The surface we are covering belongs to a DNA alkylation repair protein. It is a mostly helical patch near the amino terminus, where hydrophobic side chains lie among charged ones, and against it sits a minibinder of 68 residues.

Here is the target: MPLDEIEKLLEQDIHEARAGAVKIMALQAQKKKTTEDRRRELYELYLRRHDRINNWDLVDLGAGRVVGGWLMDKPRDPLYDLARSENMWERRTAIVATSAFIREGQLDDTFAIAEILLHDKEDLIHKAVGGWVRDAGRSSRERLLAFLDEHAATMPRTALRYAIEHLGKEQRAYYLRLRDSVSPK

And here is the starting binder: SDDLRIIRLRDIVSDLKDFGDAYLVIWKGELRAFIVVEKGKLKEILEDIEDEDEKRKIIEEVKRKLGL

Folding the sequences together gives this model.
């Protein structure tokens, strides 16, 4: 499907049309025969039309394969720009895109972007941060525990509950009890 | 079967370029494939279905529902 046809789907108000557009982009981006120029065009379309990629479901369909996949062998600076965006869905794209790197054993950007987003105002950012830190922890328990040792006392409780979901009962209780009783802002 | 939903893209957007009928395939509640049908034949399939037996089942059901 040509890019201009995909963009027509993104312009629709119907959720299934926009979900279809992002899914087609993700399927094209992951296909081994897709050219680098085509992957760049899919990446650029995703970012340019982020006004239409405006809920968690759409972000989660495309950020890994379209954004993370493109940036796999490139400077990651664009993700850090997204993490500081005024648009919460661009901030969610920043952390979800790192899923592509986790699959290749690269965990640094997940934890770095998680720190940038850690005290975000949006609950759906807390859930995404907690979930992807948890998933990175499946690749390295040590990195997860180090992150929790530093941040569990002050991080949002929703993000903490997500991040610790697969830890044993005693460890979960330990990190939940680390809450800073003076609650810095 | 009960697990398969098919969405014809032309039912959503009427001015798509004509390279055949294009469809989204939802299997067990998840978007799994994009297909193009031209002159009664599957011309293009993009999918992320890892299980080959499941993939064949889905494609067979799609063909049956579309009369291919």
């Amino acid at each position: 499907m040509p890019l201009d046809e995909i963009e027509k789907l993104l312009e629709q108000d119907i959720h299934e049309a926009r979900a279809g557009a992002v899914k087609i982009m993700a399927l094209q981006a992951q296909k081994k025969k897709t050219t680098e120029d085509r992957r760049r065009e899919l990446y650029e379309l995703y970012l340019r039309r982020h006004d239409r990629i405006n809920n968690w479901d759409l972000v989660d369909l495309g950020a890994g394969r379209v954004v993370g996949g493109w940036l796999m062998d490139k400077p990651r600076d664009p993700l850090y720009d997204l993490a500081r965006s005024e648009n919460m869905w661009e901030r969610r794209t920043a952390i979800v895109a790192t899923s592509a790197f986790i699959r290749e054993g690269q965990l640094d950007d997940t934890f770095a972007i998680a720190e940038i987003l850690l005290h975000d105002k949006e609950d759906l950012i807390h859930k995404a941060v907690g979930g992807w830190v948890r998933d990175a922890g499946r690749s390295s328990r040590e990195r997860l525990l180090a992150f929790l040792d530093e941040h569990a006392a002050t991080m949002p409780r929703t993000a903490l509950r997500y991040a610790i979901e697969h830890l044993g009962k005693e460890q979960r209780a330990y990190y939940l009890r680390l809450r800073d009783s003076v609650s810095p802002k | 079967s009960d697990d398969l939903r098919i969405i014809r893209l032309r039912d959503i957007v009427s001015d798509l370029k004509d390279f055949g009928d294009a469809y989204l395939v939802i299997w067990k509640g998840e978007l799994r494939a994009f297909i193009v049908v031209e002159k009664g034949k599957l011309k293009e399939i993009l999918e992320d279905i890892e299980d080959e037996d499941e993939k064949r089942k889905i494609i067979e059901e799609v063909k049956r529902k579309l009369g291919l």

Every structure and every change in binding that follows is computed, and none has been measured at the bench. Each step makes a substitution or two in the best design so far, the incumbent, and is judged against it.

We begin with L31F+L46I. The binder's L31, on the third strand, rests against target A19 and K23 and makes a backbone hydrogen bond to K23. Its L46, on the fourth strand, meets target L27 and K31. Put simply, the pair is predicted to make this binder stick far less tightly. The variant cannot be placed reliably on the target. Either the larger ring or the shifted branch might spoil the fit, but we cannot separate them, and neither is kept.

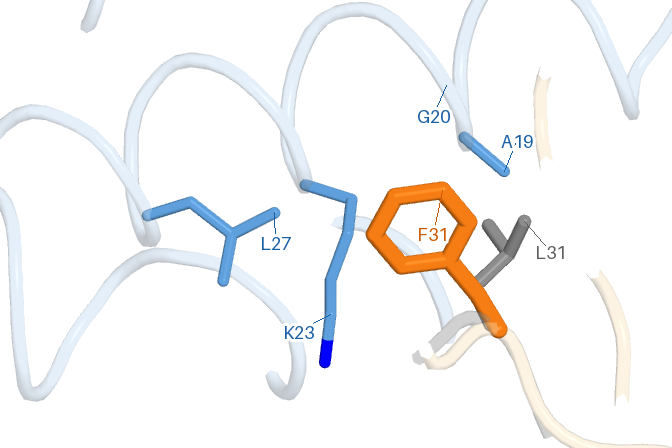
L31F is overlaid on the earlier pose near target A19, G20, K23 and L27, with the old side chain gray, the new one orange and the target's residues blue. Each close-up shows one of several predicted models, with close polar atoms joined by dashes; the text counts only contacts that most of the models share.

Next is I7L, on the first strand, where the isoleucine touches target E16. What is modeled here is a swap of isomers, and it appears to leave binding essentially unaffected. Leucine reaches E16 too, which suggests that either shape will serve. We keep the incumbent.

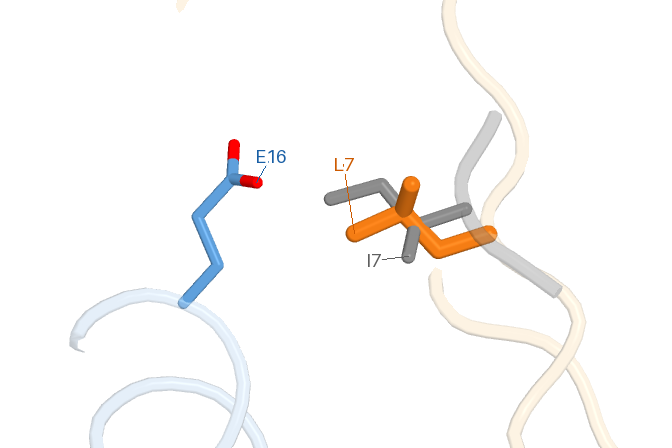
I7L is shown beside target E16.

E44I replaces a fourth-strand glutamate that only grazes target M1. With it installed, the design is expected to prove a far inferior binder, and we drop it. No dependable binding arrangement emerges. So faint a contact does not explain the loss, though the negative charge may matter.

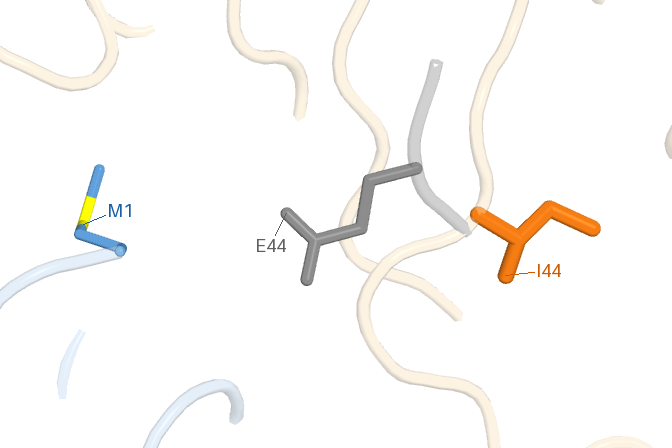
E44I is superimposed on the earlier pose, next to target M1.

Now take D48N. This loop aspartate forms salt bridges with target K23 and R65 and leans on target L27. When introduced into this binder, the substitution severely impairs predicted binding, leaving no trustworthy model of the complex. Asparagine is about the same size but neutral, so the charge pairing is probably what counts. D48 stays.

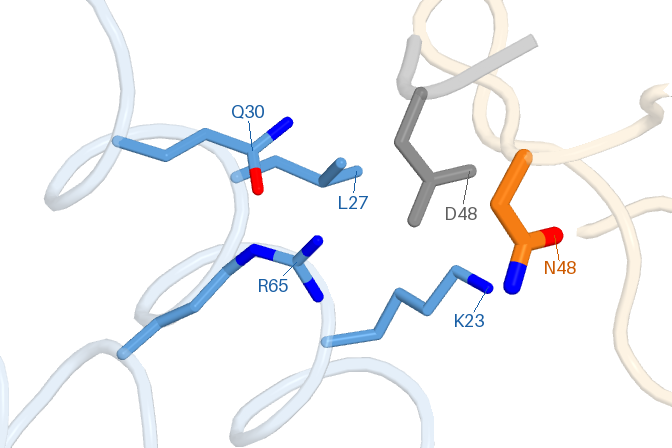
D48N appears among target K23, L27, Q30 and R65.

L9M changes a binder loop leucine that lies against the target's own L9. There is reason to expect that it makes binding much weaker. Methionine still meets that leucine, but binder L24 loses target I24, and binder D18 comes close to the like charge of target D4. Perhaps the longer, more flexible chain shifts how the binder sits. We keep leucine.

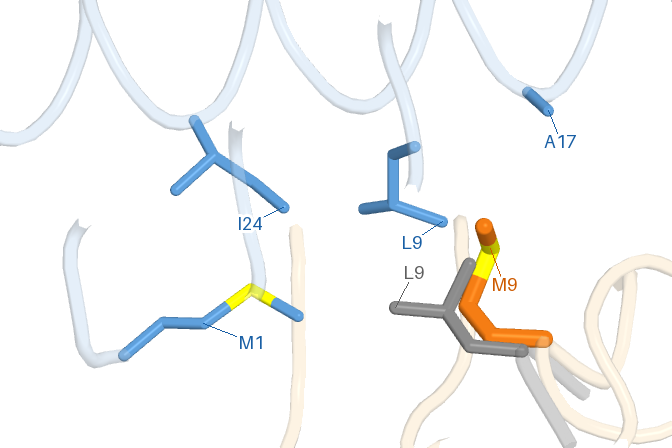
L9M is drawn with target M1, L9, A17 and I24.

L46E puts a charge in place of the leucine that contacts target L27 and K31. Put simply, the modeled binder holds on much less tightly. Yet glutamate keeps both contacts and adds a salt bridge to K31. A plausible reading is that the bridge cannot repay the cost of taking a carboxylate partly out of water. The incumbent stands.

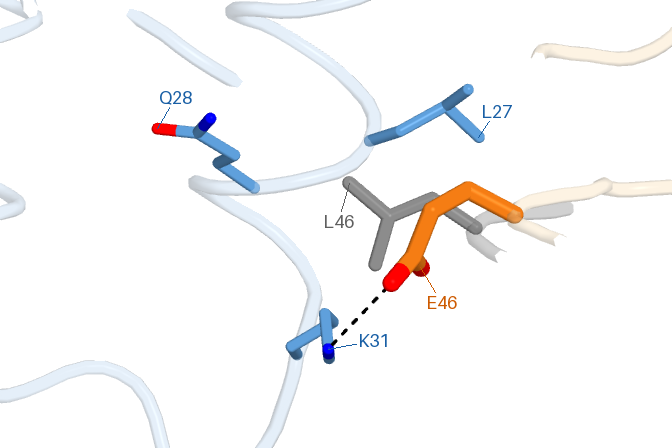
L46E faces target L27, Q28 and K31.

With F19L we turn to a loop phenylalanine that touches target M1. The substitution, as modeled, appears to leave binding about where it was. Leucine retains M1 and adds contact and a backbone hydrogen bond with target E5, while binder D18 gains target P2 and its own backbone bond to E5. These gains may only offset the lost ring, and we stay with F19.

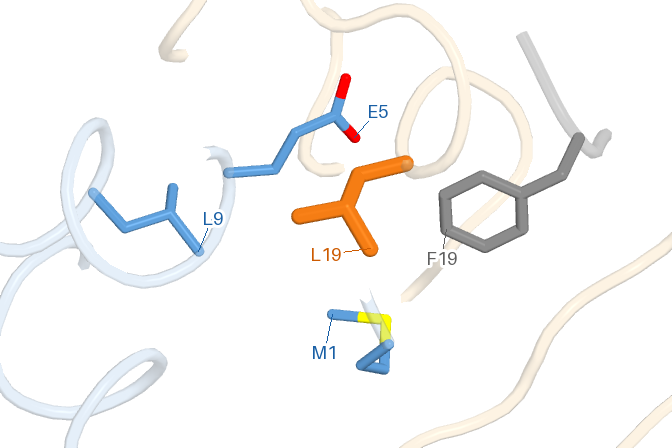
F19L is seen with target M1, E5 and L9, the old binder laid onto the new pose.

L46Q offers target L27 and K31 a neutral amide in place of the leucine they touch. With glutamine installed, we expect a greatly inferior binder. It holds L27 but loses K31, and binder L24 again parts from target I24. Since charged and neutral polar groups both fare badly, this site seems to want leucine's hydrocarbon surface, which we retain.

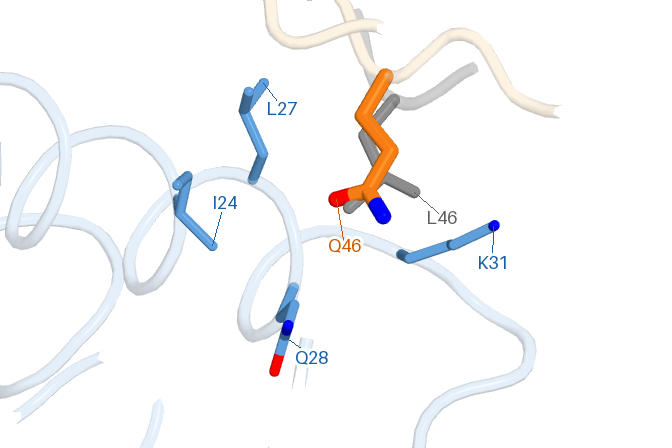
L46Q is shown with target I24, L27, Q28 and K31.

On the second strand, L24E alters a leucine nestled against target G20 and I24. Once introduced, it sharply impairs computed binding. The glutamate merely brushes target E16, A17 and G20. Glycine leaves a hollow on a helix that leucine can fill, whereas an acid would probably be poorly solvated there and repelled by E16. We discard it.

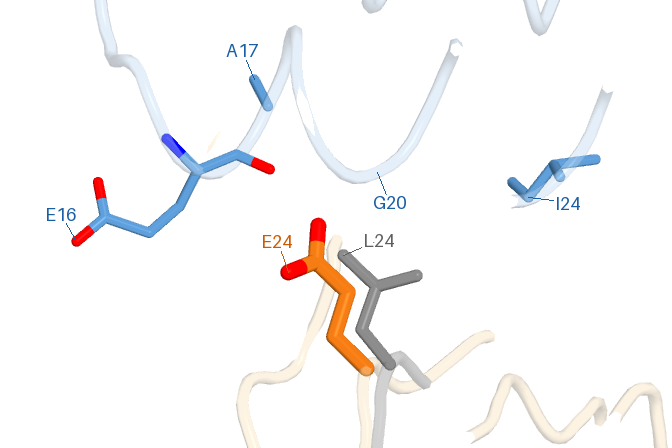
L24E sits by target E16, A17, G20 and I24.

D18Y changes a loop aspartate that has no lasting contact with the target. There is reason to expect that this makes binding stronger. Tyrosine lies against target M1 and P2 and makes a backbone hydrogen bond to target E5. Binder F19 gains a backbone bond to E5 and contact with target I6, and binder E44 settles against M1. The ring likely helps seat the loop on the target's amino terminus. Binder L24 loses target I24 here too, so that loss alone need not be costly. This becomes the incumbent.

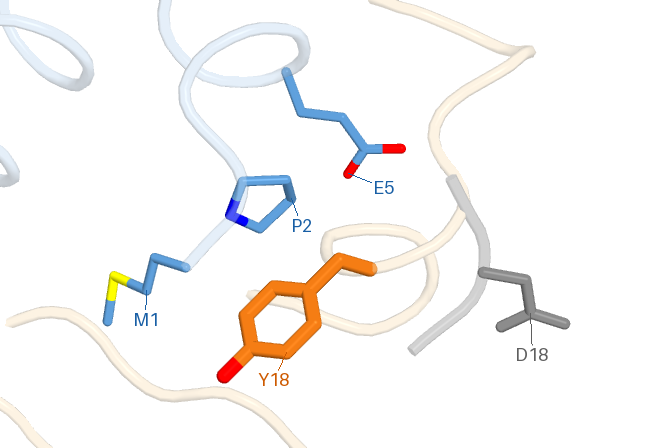
D18Y is drawn with target M1, P2 and E5, the old binder superimposed on the new pose.

On that background comes I12F, at a loop isoleucine touching target A17. Put simply, it is predicted to make the binder stick more tightly. Phenylalanine spans target L9, I14, E16 and A17, apparently covering surface that the smaller side chain could not. Binder V13 gains target K8 and binder L24 recovers target I24, although binder I7 lets go of E16. We carry F12 forward with Y18.

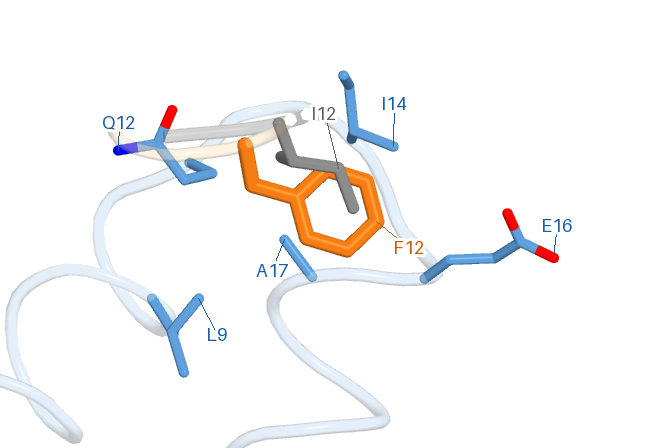
I12F is shown among target L9, Q12, I14, E16 and A17.

L16A shortens a loop leucine that rests on target E5. In the model, this truncation appears to impair binding greatly. Alanine hardly reaches target E5 and K8. Some contacts form elsewhere, but binder D15 loses its salt bridge to K8, and binder F19 loses both its backbone bond to E5 and its contact with target I6. Leucine probably braces the whole loop, and it stays.

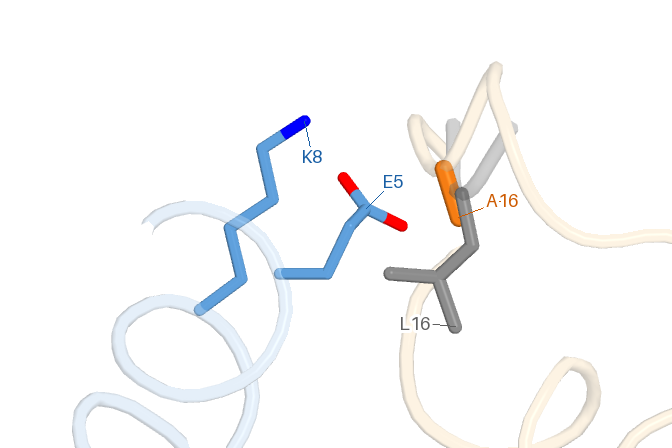
L16A lies opposite target E5 and K8.

I45V trims a fourth-strand residue that makes no consistent contact with the target. With valine installed, the prediction is for a roughly equivalent binder. Valine finds no steady partner either, which may be why one carbon matters so little. The incumbent is unchanged.

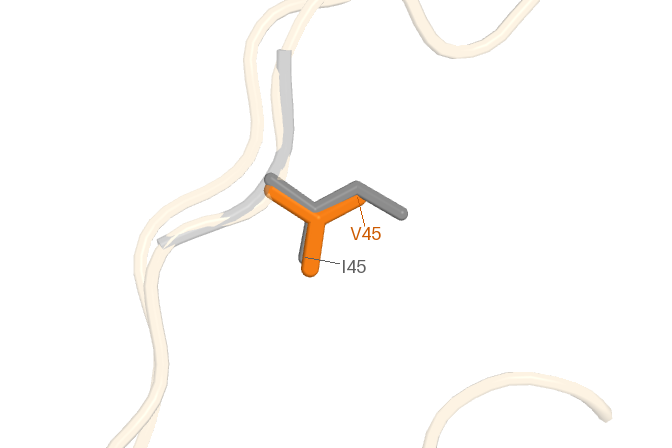
I45V is shown with no target residue near enough to draw.

E44R reverses the charge of a glutamate that now lightly touches target M1 and K31. When introduced, it is predicted to weaken binding drastically. Arginine brings its positive charge close to K31, and binder L46 loses target Q28. Repulsion may contribute, but neutral isoleucine also did badly here, so losing the acid is the likelier common cause. We keep E44.

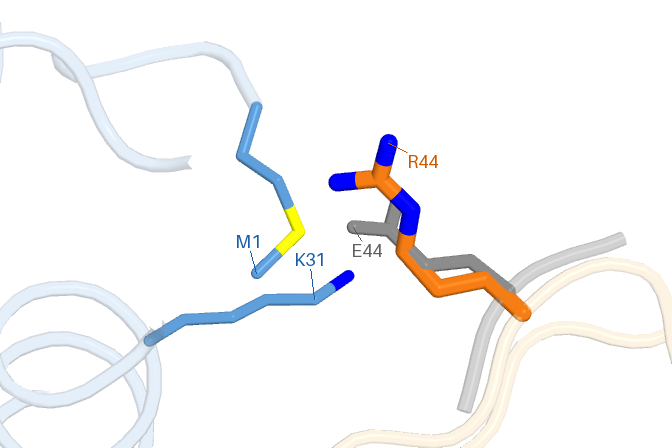
E44R appears beside target M1 and K31.

Now consider R32V+E47D. Binder R32, on the third strand, sits near the like charge of target K23, while binder E47, on the fourth, skims target L27 and Q30. There is reason to expect that together these substitutions make binding stronger. V32 only grazes K23, and D47 only grazes L27. Relief of repulsion is a reasonable guess, but neither substitution is tested alone, so the credit belongs to the pair. Both are kept.

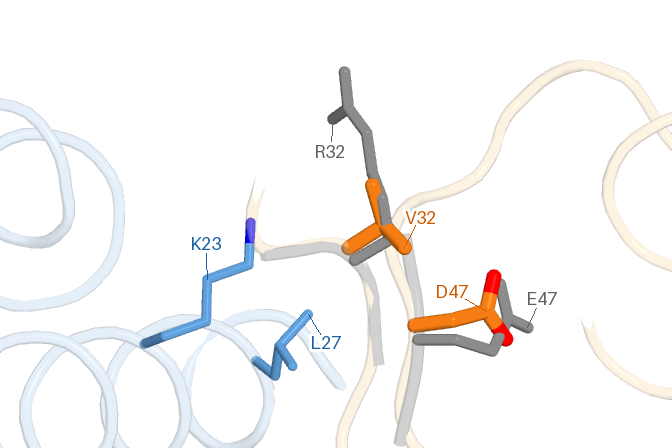
R32V+E47D is shown with target K23 and L27.

That leaves I12F+D18Y+R32V+E47D as the best design overall, with a confidently modeled interface and predicted binding far better than at the start.

Here is its sequence: SDDLRIIRLRDFVSDLKYFGDAYLVIWKGELVAFIVVEKGKLKEILDDIEDEDEKRKIIEEVKRKLGL

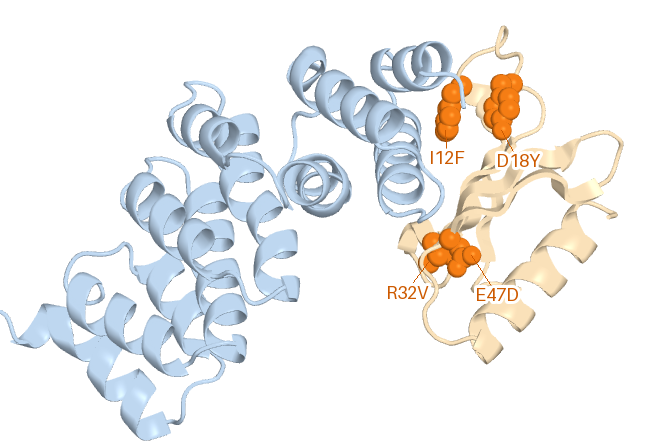
The whole final complex shows the target in pale blue and the binder in pale orange, with side chains that differ from the start as orange spheres.

So what does this target want? The predictions favor aromatic side chains in the binder's loop: Y18 over target M1 and P2, and F12 across target L9, I14, E16 and A17. They favor leucine at binder positions 9 and 16, in a loop that offers backbone hydrogen bonds to target E5 and an acid, D15, to target K8. Binder position 19 accepts phenylalanine or leucine, at least in the starting design, and positions 7 and 45 tolerate conservative swaps.

Farther along, the favored design keeps binder L24 against target G20 and I24, binder L31 against target A19 and K23, and binder L46 against target L27 and K31. Around that hydrophobic contact the target is positively charged, and the predictions favor acids at binder position 48, bridging target K23 and R65, and at position 44, near target K31. They argue against removing those acids, placing positive charge beside those lysines, cutting binder L16 down to alanine, or putting polar groups at binder positions 24 and 46, even when a new salt bridge is on offer.